The target is bacterial thioredoxin.

Target sequence: MAAQITDATFEASVLKSAIPVLIDFWAPWCGPCRAMGPVIDELAAEYEGKVLIVKMNVDDNPATPSKYGIRAIPTLILFKNGEVVEQVTGAVSKSSIKDMIAQKALG

Starting antibody Fv, with each chain numbered sequentially: VH: QVQLQQPGAELVKPGASVKLSCKASGYTSTEYEMHWVKQRPGRGLEWIGRIVPETGKAKYNEKFKSKATLTVDKPSSTAYMQLSSLTSEDSAVYYCARAEFDDDGGMQYWGQGTTLTVSS VL: QAVVTQESALTTSPGETVTLTCRSSTGDGADLNYANWVQEKPDHLFTGLIGGATIRLPGVPARFSGSLIGDKAALTITGAQTEDEAIYFCALRLIDPTVFGGGTKLTVL

Predicted starting complex, target first:
Amino acid sequence: MAAQITDATFEASVLKSAIPVLIDFWAPWCGPCRAMGPVIDELAAEYEGKVLIVKMNVDDNPATPSKYGIRAIPTLILFKNGEVVEQVTGAVSKSSIKDMIAQKALG
Amino acid sequence: QVQLQQPGAELVKPGASVKLSCKASGYTSTEYEMHWVKQRPGRGLEWIGRIVPETGKAKYNEKFKSKATLTVDKPSSTAYMQLSSLTSEDSAVYYCARAEFDDDGGMQYWGQGTTLTVSS
Amino acid sequence: QAVVTQESALTTSPGETVTLTCRSSTGDGADLNYANWVQEKPDHLFTGLIGGATIRLPGVPARFSGSLIGDKAALTITGAQTEDEAIYFCALRLIDPTVFGGGTKLTVL
């Protein structure tokens, strides 16, 4: 299952990561977020050791979403070497996420 | 099925604190938020904050961060809002409202409100 | 912070279809996917009608429906009834605060 991160752990887990990081920004009241959750969990297992795939609950962690201008959820942000390389708003398919990882993180 | 019970009225003096209650009965799911809302004539509805009873975690409207404290008592299914340093601006009707996670933010169930009067 | 705008008042007649609208000041429409609708009847009787812009909450009459139309969230009452005379609030569930509109007073004559 994809790990939950917080505002307090964001820098260590994401900005200082040696591998690319994909973050799923979600909340419990967001139906599309809940539907995407299992897809994110599958990908976290598939990319273990290659891409760190994590989740952040925006209701409990307001600082990071604000810093990256997130107004709507779900939102995915892909980080490489501490920098944003892709940001996608709205629910997306598993194949679309895999394509993004291949093109922007592992390519 | 869910009913939210609030006291009808509270009369308090300026400078005091008050703890308003919201007791839930009926269905006992833990997958919901309890919201608190302020209503004054001519000012519409103001969202104060919400608490997730499962975790005890609360989030506040910035305007109310220093005014309100939200808590829950899980055994009694009662949510509380404490309002501190009361002034006449705090005189209002205060509602609790329950939003199930599966309702995508819909606040289906509301208490009948507590009328708070802050009077010297 | 978003500002939520609703019509201040609308008038309809029994049996008519009426649509109430809700707009966010952010303008791009993404905030409206989490619009919800609340009815206030006399004696401070509040009831939720719609969540997630389109989901009719349990027990809500079928004449109430929620939708997204252009840059607005909409509450449609198909075949309005006299007991639908009420104030209707739109509320946006945002990452930061939940924001209420000013409410629309619906009169059914």
């Amino acid at each position: 299952m994809a790990a939950q991160i917080t505002d307090a752990t964001f820098e260590a887990s994401v900005l200082k990561s040696a591998i690319p990081v994909l973050i799923d920004f979600w909340a419990p009241w967001c139906g599309p977020c809940r539907a995407m959750g299992p897809v994110i969990d599958e990908l976290a297992a598939e990319y273990e050791g290659k891409v760190l795939i994590v989740k952040m609950n925006v209701d409990d962690n307001p600082a990071t979403p604000s810093k990256y201008g997130i107004r709507a959820i779900p939102t995915l942000i892909l980080f490489k070497n501490g920098e944003v390389v892709e940001q996608v708003t709205g629910a997306v398919s598993k194949s679309s996420i895999k394509d993004m990882i291949a093109q922007k993180a592992l390519g | 099925q869910v009913q939210l019970q609030q006291p009808g009225a509270e009369l308090v003096k300026p400078g005091a604190s008050v703890k308003l209650s919201c007791k839930a009965s009926g269905y006992t799911s833990t997958e919901y938020e309890m919201h608190w809302v302020k209503q004054r004539p001519g000012r519409g509805l103001e969202w104060i904050g919400r608490i997730v009873p499962e975790t005890g975690k609360a989030k506040y409207n910035e305007k109310f961060k220093s005014k309100a404290t939200l808590t829950v008592d899980k055994p009694s299914s009662t949510a509380y809002m404490q309002l501190s340093s009361l002034t006449s601006e705090d005189s209002a009707v205060y509602y609790c409202a329950r939003a199930e996670f599966d309702d995508d933010g819909g606040m289906q169930y509301w208490g009948q409100g507590t009328t708070l009067t802050v009077s010297s | 912070q978003a500002v939520v705008t609703q019509e201040s008042a609308l008038t309809t007649s029994p049996g008519e279809t009426v649509t109430l609208t809700c707009r966010s000041s952010t303008g791009d429409g993404a905030d409206l996917n989490y619009a919800n609708w609340v009815q206030e009847k006399p004696d401070h009787l509040f009831t939720g009608l719609i969540g997630g812009a389109t989901i009719r909450l349990p027990g809500v009459p079928a004449r109430f429906s929620g939708s997204l139309i252009g840059d607005k969230a909409a509450l449609t009452i198909t075949g309005a009834q006299t007991e639908d005379e009420a104030i209707y609030f739109c509320a946006l569930r945002l990452i930061d605060p939940t924001v209420f509109g000013g409410g629309t007073k619906l009169t059914v004559l």

None of these binders has been made or assayed, so every structure and outcome here is a computed prediction.

## Candidate 1

What happens with heavy-chain K57P in CDR-H2 and F101R in CDR-H3?

Result: The pair scores far below the starting design, which remains the baseline. No reliable pose emerges. K57 originally forms a salt bridge with target D60, while F101 packs against target P28 and hydrogen-bonds through its backbone to target R34. Proline cannot make that bridge, and arginine may be repelled by R34, so either could be responsible.

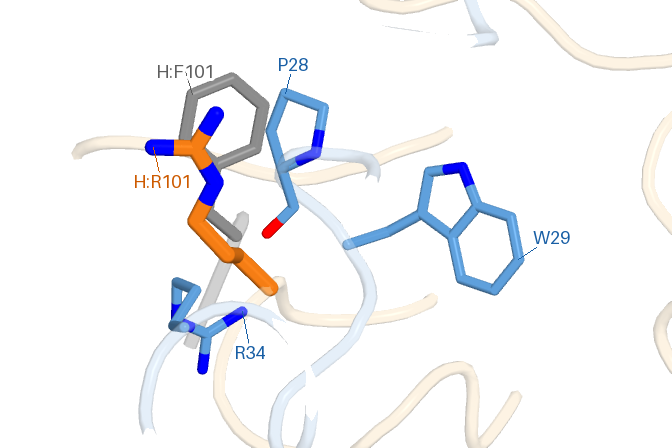
Heavy-chain F101R near target P28, W29 and R34, with the old side chain gray, the new one orange and target residues blue. Only one of the repeated predictions is pictured each time, with dashes for its possible hydrogen bonds; only those that persist from model to model count as bonds in the text.

## Candidate 2

Does heavy-chain Y32N, which removes an aromatic ring from CDR-H1, matter?

Result: The predicted effect is neutral, and the baseline stays. Neither residue holds a steady contact with the target, which probably explains the tolerance.

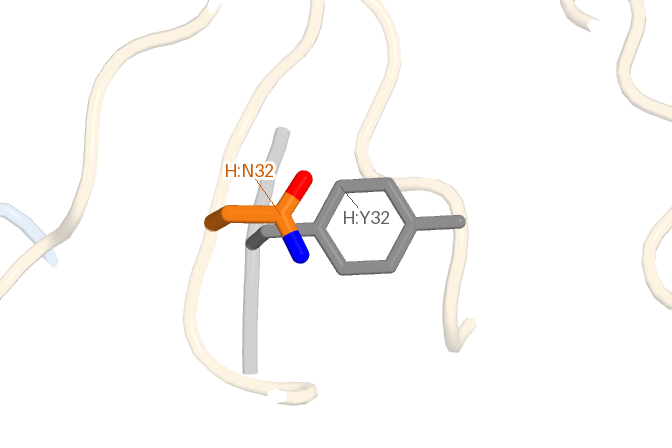
Heavy-chain Y32N, with no target residue close enough to draw.

## Candidate 3

How does heavy-chain E33W fare alongside light-chain T26I and Y34W, all in the first CDRs?

Result: This candidate is expected to be a much weaker binder and is dropped. In the baseline, E33 lies near the like-charged target D59, and T26 grazes target R71. Y34 packs against target W29, C30 and I73 and hydrogen-bonds to the I73 backbone. The new tryptophans may crowd the interface, but without a dependable pose the cause stays open.

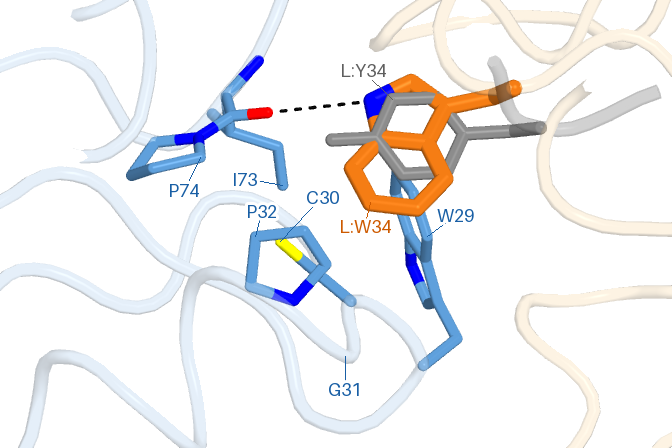
Light-chain Y34W beside target W29, C30, G31, P32, I73 and P74.

## Candidate 4

What about shrinking a CDR-L1 side chain with light-chain Y34S?

Result: It outperforms the starting design in silico and becomes the baseline. Serine gives up all of tyrosine's contacts with target W29, C30 and I73. Elsewhere, heavy-chain D104 now packs on target P32, and heavy-chain E33 is no longer close to target D59. Removing the ring may let the antibody settle more comfortably, outweighing the lost contacts.

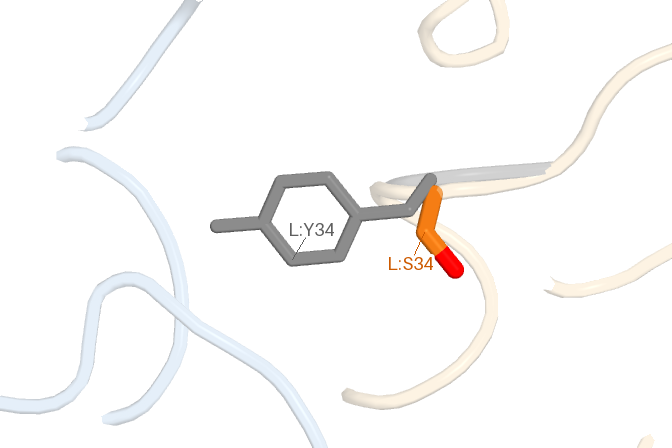
Light-chain Y34S, with the old binder laid onto the new pose and no target residue close enough to draw.

## Candidate 5

What does light-chain D96I do by trading charge for a hydrophobic group in CDR-L3?

Result: It scores about level with the baseline and is not kept. Neither side chain engages the target consistently, so isoleucine apparently finds nothing to pack against.

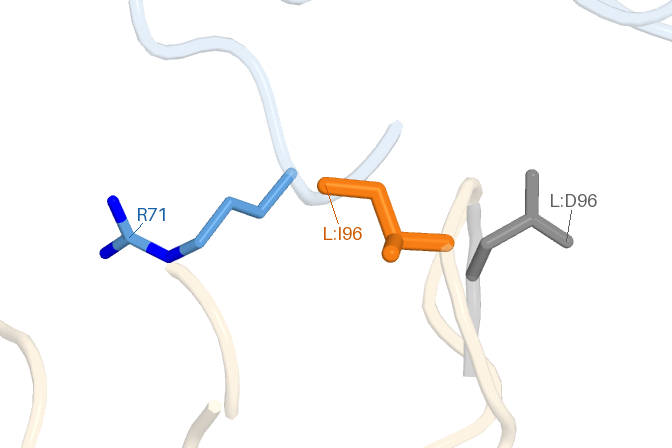
Light-chain D96I near target R71.

## Candidate 6

How do light-chain T26K in CDR-L1 and L94I in CDR-L3 fare together?

Result: They are expected to hurt, so the baseline stands. Both original residues pack on target R71. Lysine still does, but brings a positive charge beside it, while isoleucine only brushes it. Light-chain I95 loses its backbone hydrogen bond with R71, and light-chain A30 leaves target T89. Repulsion and looser packing are both plausible causes.

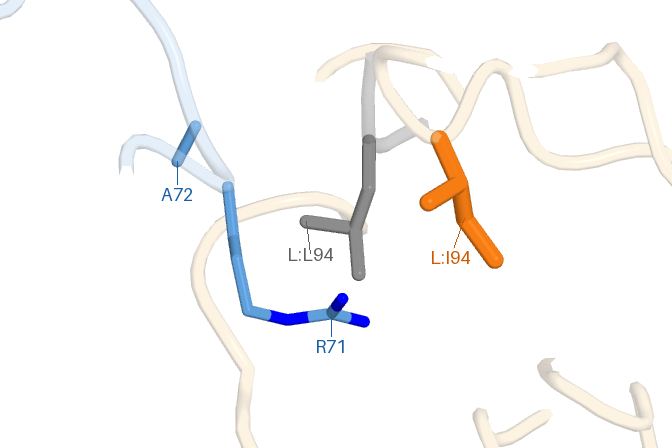
Light-chain L94I beside target R71 and A72.

## Candidate 7

What follows from heavy-chain R50K in CDR-H2 and G105N in CDR-H3, with light-chain I95L in CDR-L3?

Result: The predicted effect is strongly negative, and the set is discarded. In the baseline, R50 forms a salt bridge with target D59, I95 nestles among target V58, I70, R71 and I73, and G105 has no steady contact. The candidate has no trustworthy pose. Side-chain shape may matter even when charge or hydrophobicity is preserved, though no substitution is isolated.

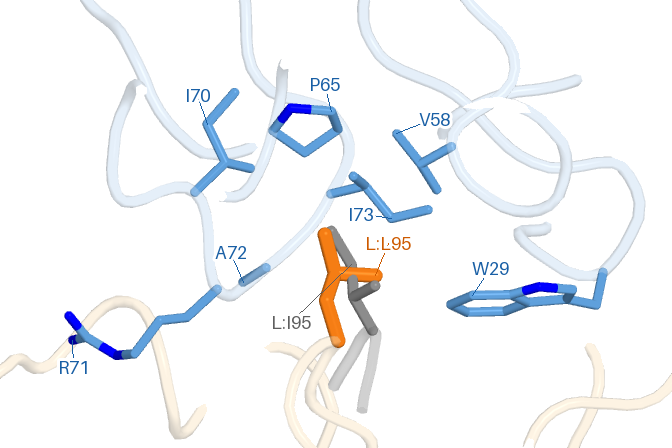
Light-chain I95L among target W29, V58, P65, I70, R71, A72 and I73.

## Candidate 8

What if light-chain D31N removes a charge from CDR-L1?

Result: The candidate underperforms in silico and is set aside. Aspartate forms a salt bridge with target R71, whereas asparagine packs on target A72. The backbone bond between light-chain I95 and R71 also goes. Heavy-chain D104 gains a salt bridge with target R34, but apparently this cannot offset the looser hold on R71.

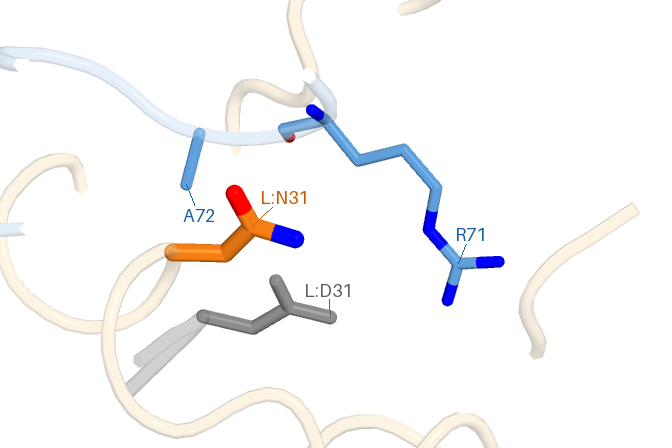
Light-chain D31N beside target R71 and A72.

## Candidate 9

Where does heavy-chain E31R in CDR-H1 lead when combined with light-chain T26S and I95E?

Result: Much weaker binding is predicted, and the baseline is unchanged. E31 originally skims target R34, T26 packs on target R71, and I95 occupies the largely hydrophobic patch around target V58, I70 and I73. No convincing pose remains. Burying glutamate there is probably costly, although arginine near R34 could also contribute.

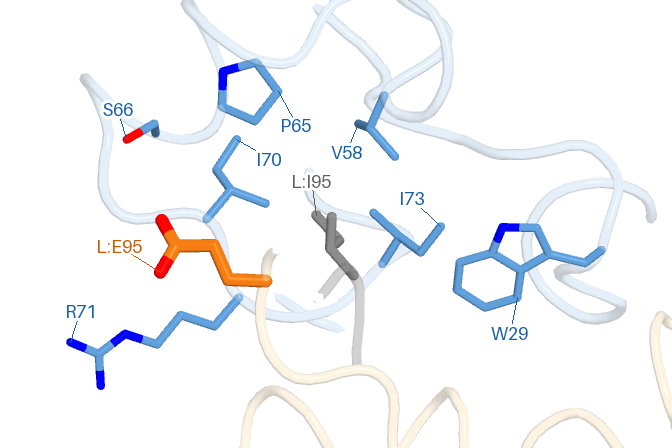
Light-chain I95E among target W29, V58, P65, S66, I70, R71 and I73.

## Candidate 10

What is the effect of adding a side chain to CDR-H3 with heavy-chain G105I?

Result: It scores below the baseline and is not adopted. Neither residue touches the target steadily, but heavy-chain K59 loses its hydrogen bond to the backbone of target D59. The loop may need glycine's flexibility, though the contacts do not establish this.

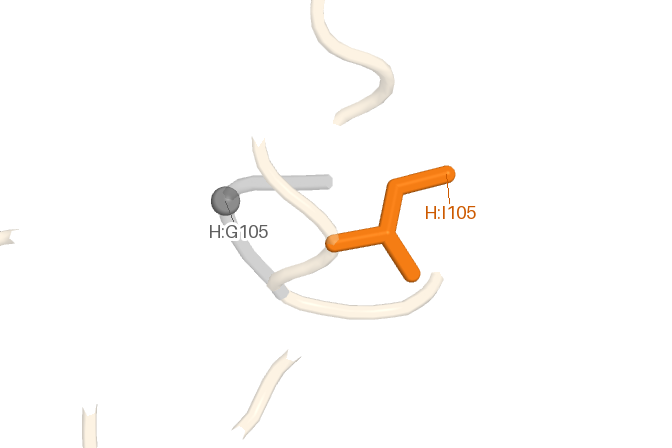
Heavy-chain G105I, with no target residue close enough to draw.

## Candidate 11

How does an aromatic ring fare in CDR-H2, with heavy-chain R50Y?

Result: It is expected to hurt badly and is rejected. Tyrosine cannot reproduce arginine's salt bridge with target D59, and no reliable pose is found. Because this substitution stands alone, it suggests that R50 anchors the interface.

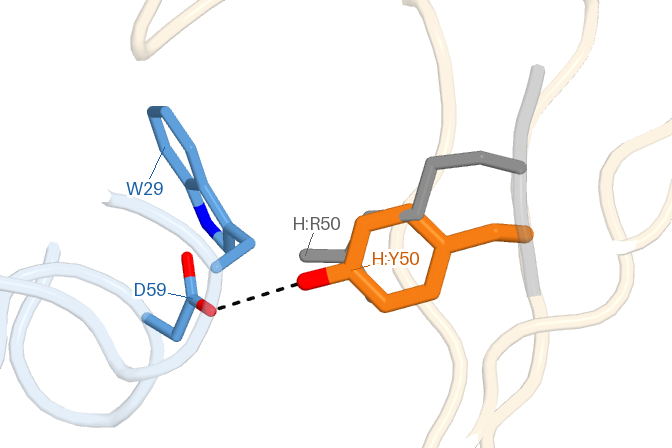
Heavy-chain R50Y near target W29 and D59.

## Candidate 12

What comes of heavy-chain V52T in CDR-H2 and F101Y in CDR-H3, plus light-chain S34N?

Result: The candidate is expected to be a much stronger binder and becomes the baseline. Where serine had no steady contact, N34 packs on target W29 and C30 and hydrogen-bonds to the backbone of target I73. Y101 keeps phenylalanine's packing on target P28 and W29, and exchanges packing on target R34 for a backbone hydrogen bond. Heavy-chain position 52 has no steady contact either way.

The gain comes despite heavy-chain E33 and light-chain D96 approaching the like-charged target D59. Asparagine may recover useful contacts without tyrosine's bulk, but the credit belongs to the set.

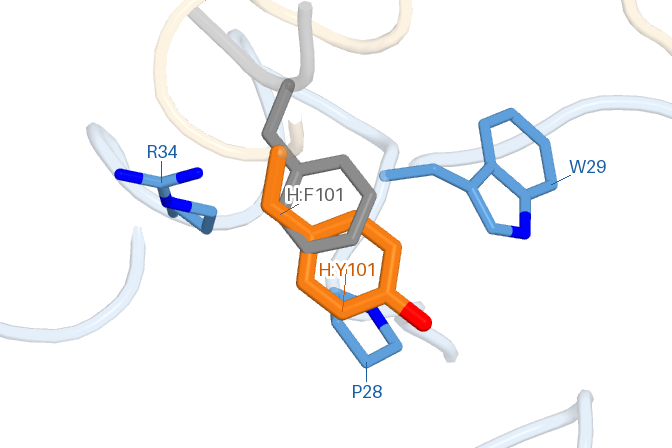
Heavy-chain F101Y beside target P28, W29 and R34.

## Candidate 13

What happens if heavy-chain E33D accompanies a return to tyrosine, light-chain N34Y?

Result: The pair scores far below the baseline and is dropped. D33 loses glutamate's packing on target W29. Y34 keeps the bond to the target I73 backbone, but packs on target P32, A72 and I73 instead of W29 and C30. Heavy-chain Y101 loses its contacts with target P28, W29 and R34. Tyrosine's bulk may shift the pose, consistent with candidate 4, though E33D could share the blame.

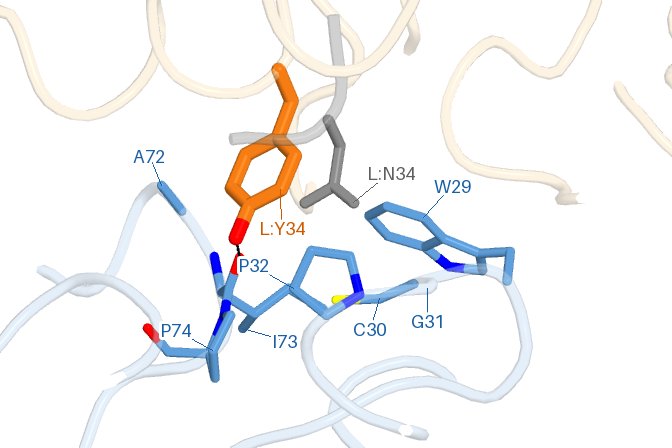
Light-chain N34Y beside target W29, C30, G31, P32, A72, I73 and P74.

## Candidate 14

How do heavy-chain R50T and Y101W fare together?

Result: They underperform heavily in silico, leaving the baseline in place. Threonine loses the salt bridge with target D59, and a new one from heavy-chain K59 does not rescue the candidate. Tryptophan still packs on target P28 and W29, but the backbone bond to target R34 disappears. Given candidate 11, losing R50 is the likelier cause.

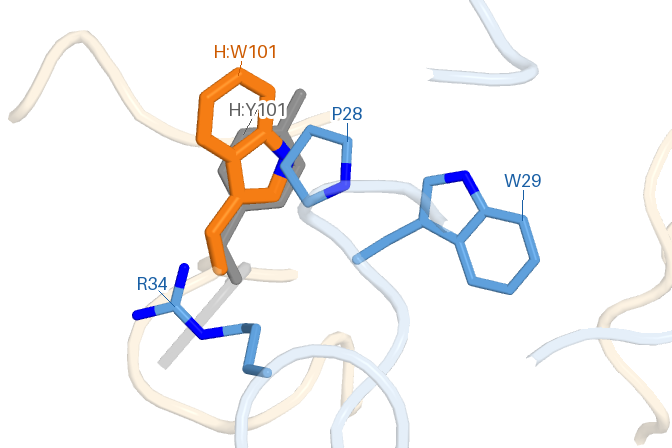
Heavy-chain Y101W beside target P28, W29 and R34.

## Candidate 15

What about heavy-chain R50K paired with light-chain L94V?

Result: The predicted effect is strongly negative, and neither is kept. Lysine preserves the salt bridge with target D59, although heavy-chain K59 loses its bond to that residue's backbone. Leucine lightly touches target W29, R71 and A72, while valine brushes only R71. Arginine's broad, multiply hydrogen-bonding tip may matter beyond its charge, but L94V could also contribute.

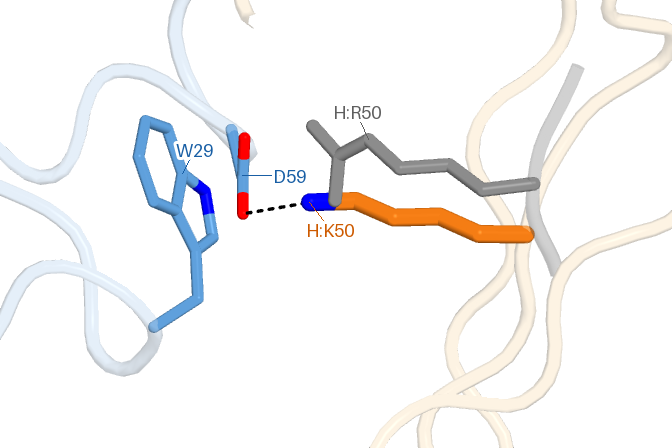
Heavy-chain R50K near target W29 and D59.

## Candidate 16

What do heavy-chain E100D in CDR-H3 and light-chain I55L in CDR-L2 change?

Result: They are expected to help, and this candidate becomes the baseline. Neither position contacts the target steadily before or after, and light-chain D28 even loses a salt bridge with target R71. The contacts do not explain the gain.

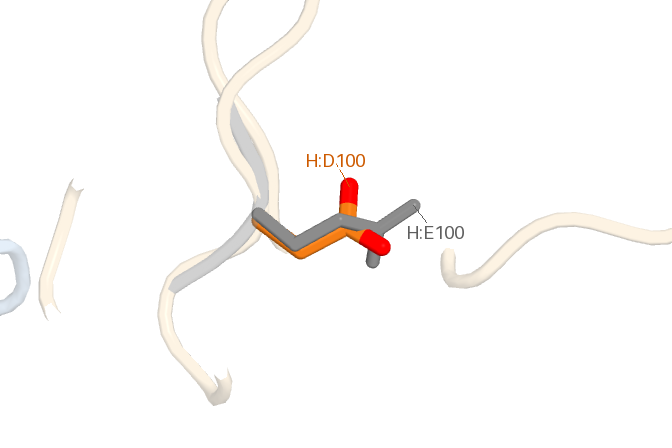
Heavy-chain E100D, with no target residue close enough to draw.

## Candidate 17

How does CDR-H3 respond to heavy-chain Y101G and D104N?

Result: The candidate scores below the baseline and is not kept. Glycine gives up tyrosine's packing on target P28 and W29 and the backbone bond to target R34, merely grazing P28 and R34. N104 retains aspartate's packing on target G31 and adds a hydrogen bond to R34. The missing ring probably outweighs that addition.

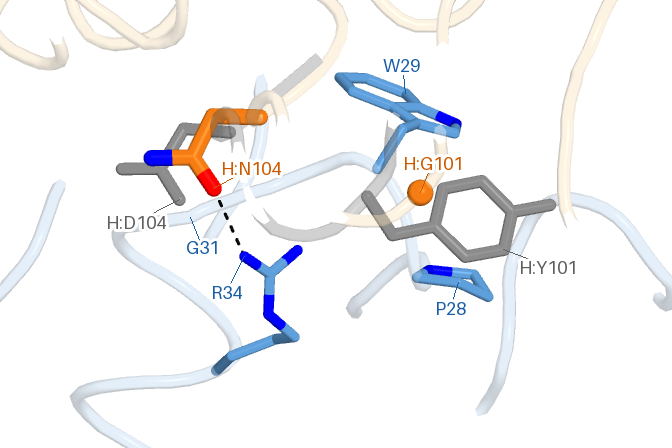
Heavy-chain D104N and Y101G near target P28, W29, G31 and R34.

## What this target wants

Candidate 16 is the best overall, scoring far above the start with a confidently predicted interface. It carries heavy-chain V52T, E100D and F101Y, and light-chain Y34N and I55L.

Final sequence: VH: QVQLQQPGAELVKPGASVKLSCKASGYTSTEYEMHWVKQRPGRGLEWIGRITPETGKAKYNEKFKSKATLTVDKPSSTAYMQLSSLTSEDSAVYYCARADYDDDGGMQYWGQGTTLTVSS VL: QAVVTQESALTTSPGETVTLTCRSSTGDGADLNNANWVQEKPDHLFTGLIGGATLRLPGVPARFSGSLIGDKAALTITGAQTEDEAIYFCALRLIDPTVFGGGTKLTVL

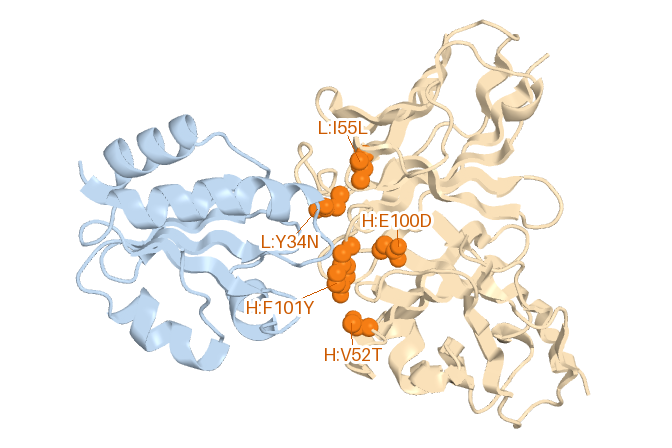
The final complex, with the target pale blue, the binder pale orange and side chains that differ from the start as orange spheres.

The predictions favor matching the target's charges. Target D59 and D60 pair with heavy-chain R50 and K57, supported by heavy-chain K59, and every candidate replacing R50 fares much worse. Target R71 pairs with light-chain D31, helped by light-chain T26, while target R34 meets heavy-chain D102.

They also favor closely fitted packing. That means an aromatic ring at heavy-chain 101 against target P28 and W29, and light-chain I95 against target V58, I70 and I73. Light-chain 34 seems to suit a compact polar residue, with asparagine reaching target W29, C30 and the I73 backbone.

The predictions argue against replacing heavy-chain R50, neutralizing light-chain D31, or putting bulk at light-chain 34 or heavy-chain 105. More tentatively, since these changes come only in combinations, they discourage charge at light-chain 95 and positive residues beside target R34 or R71.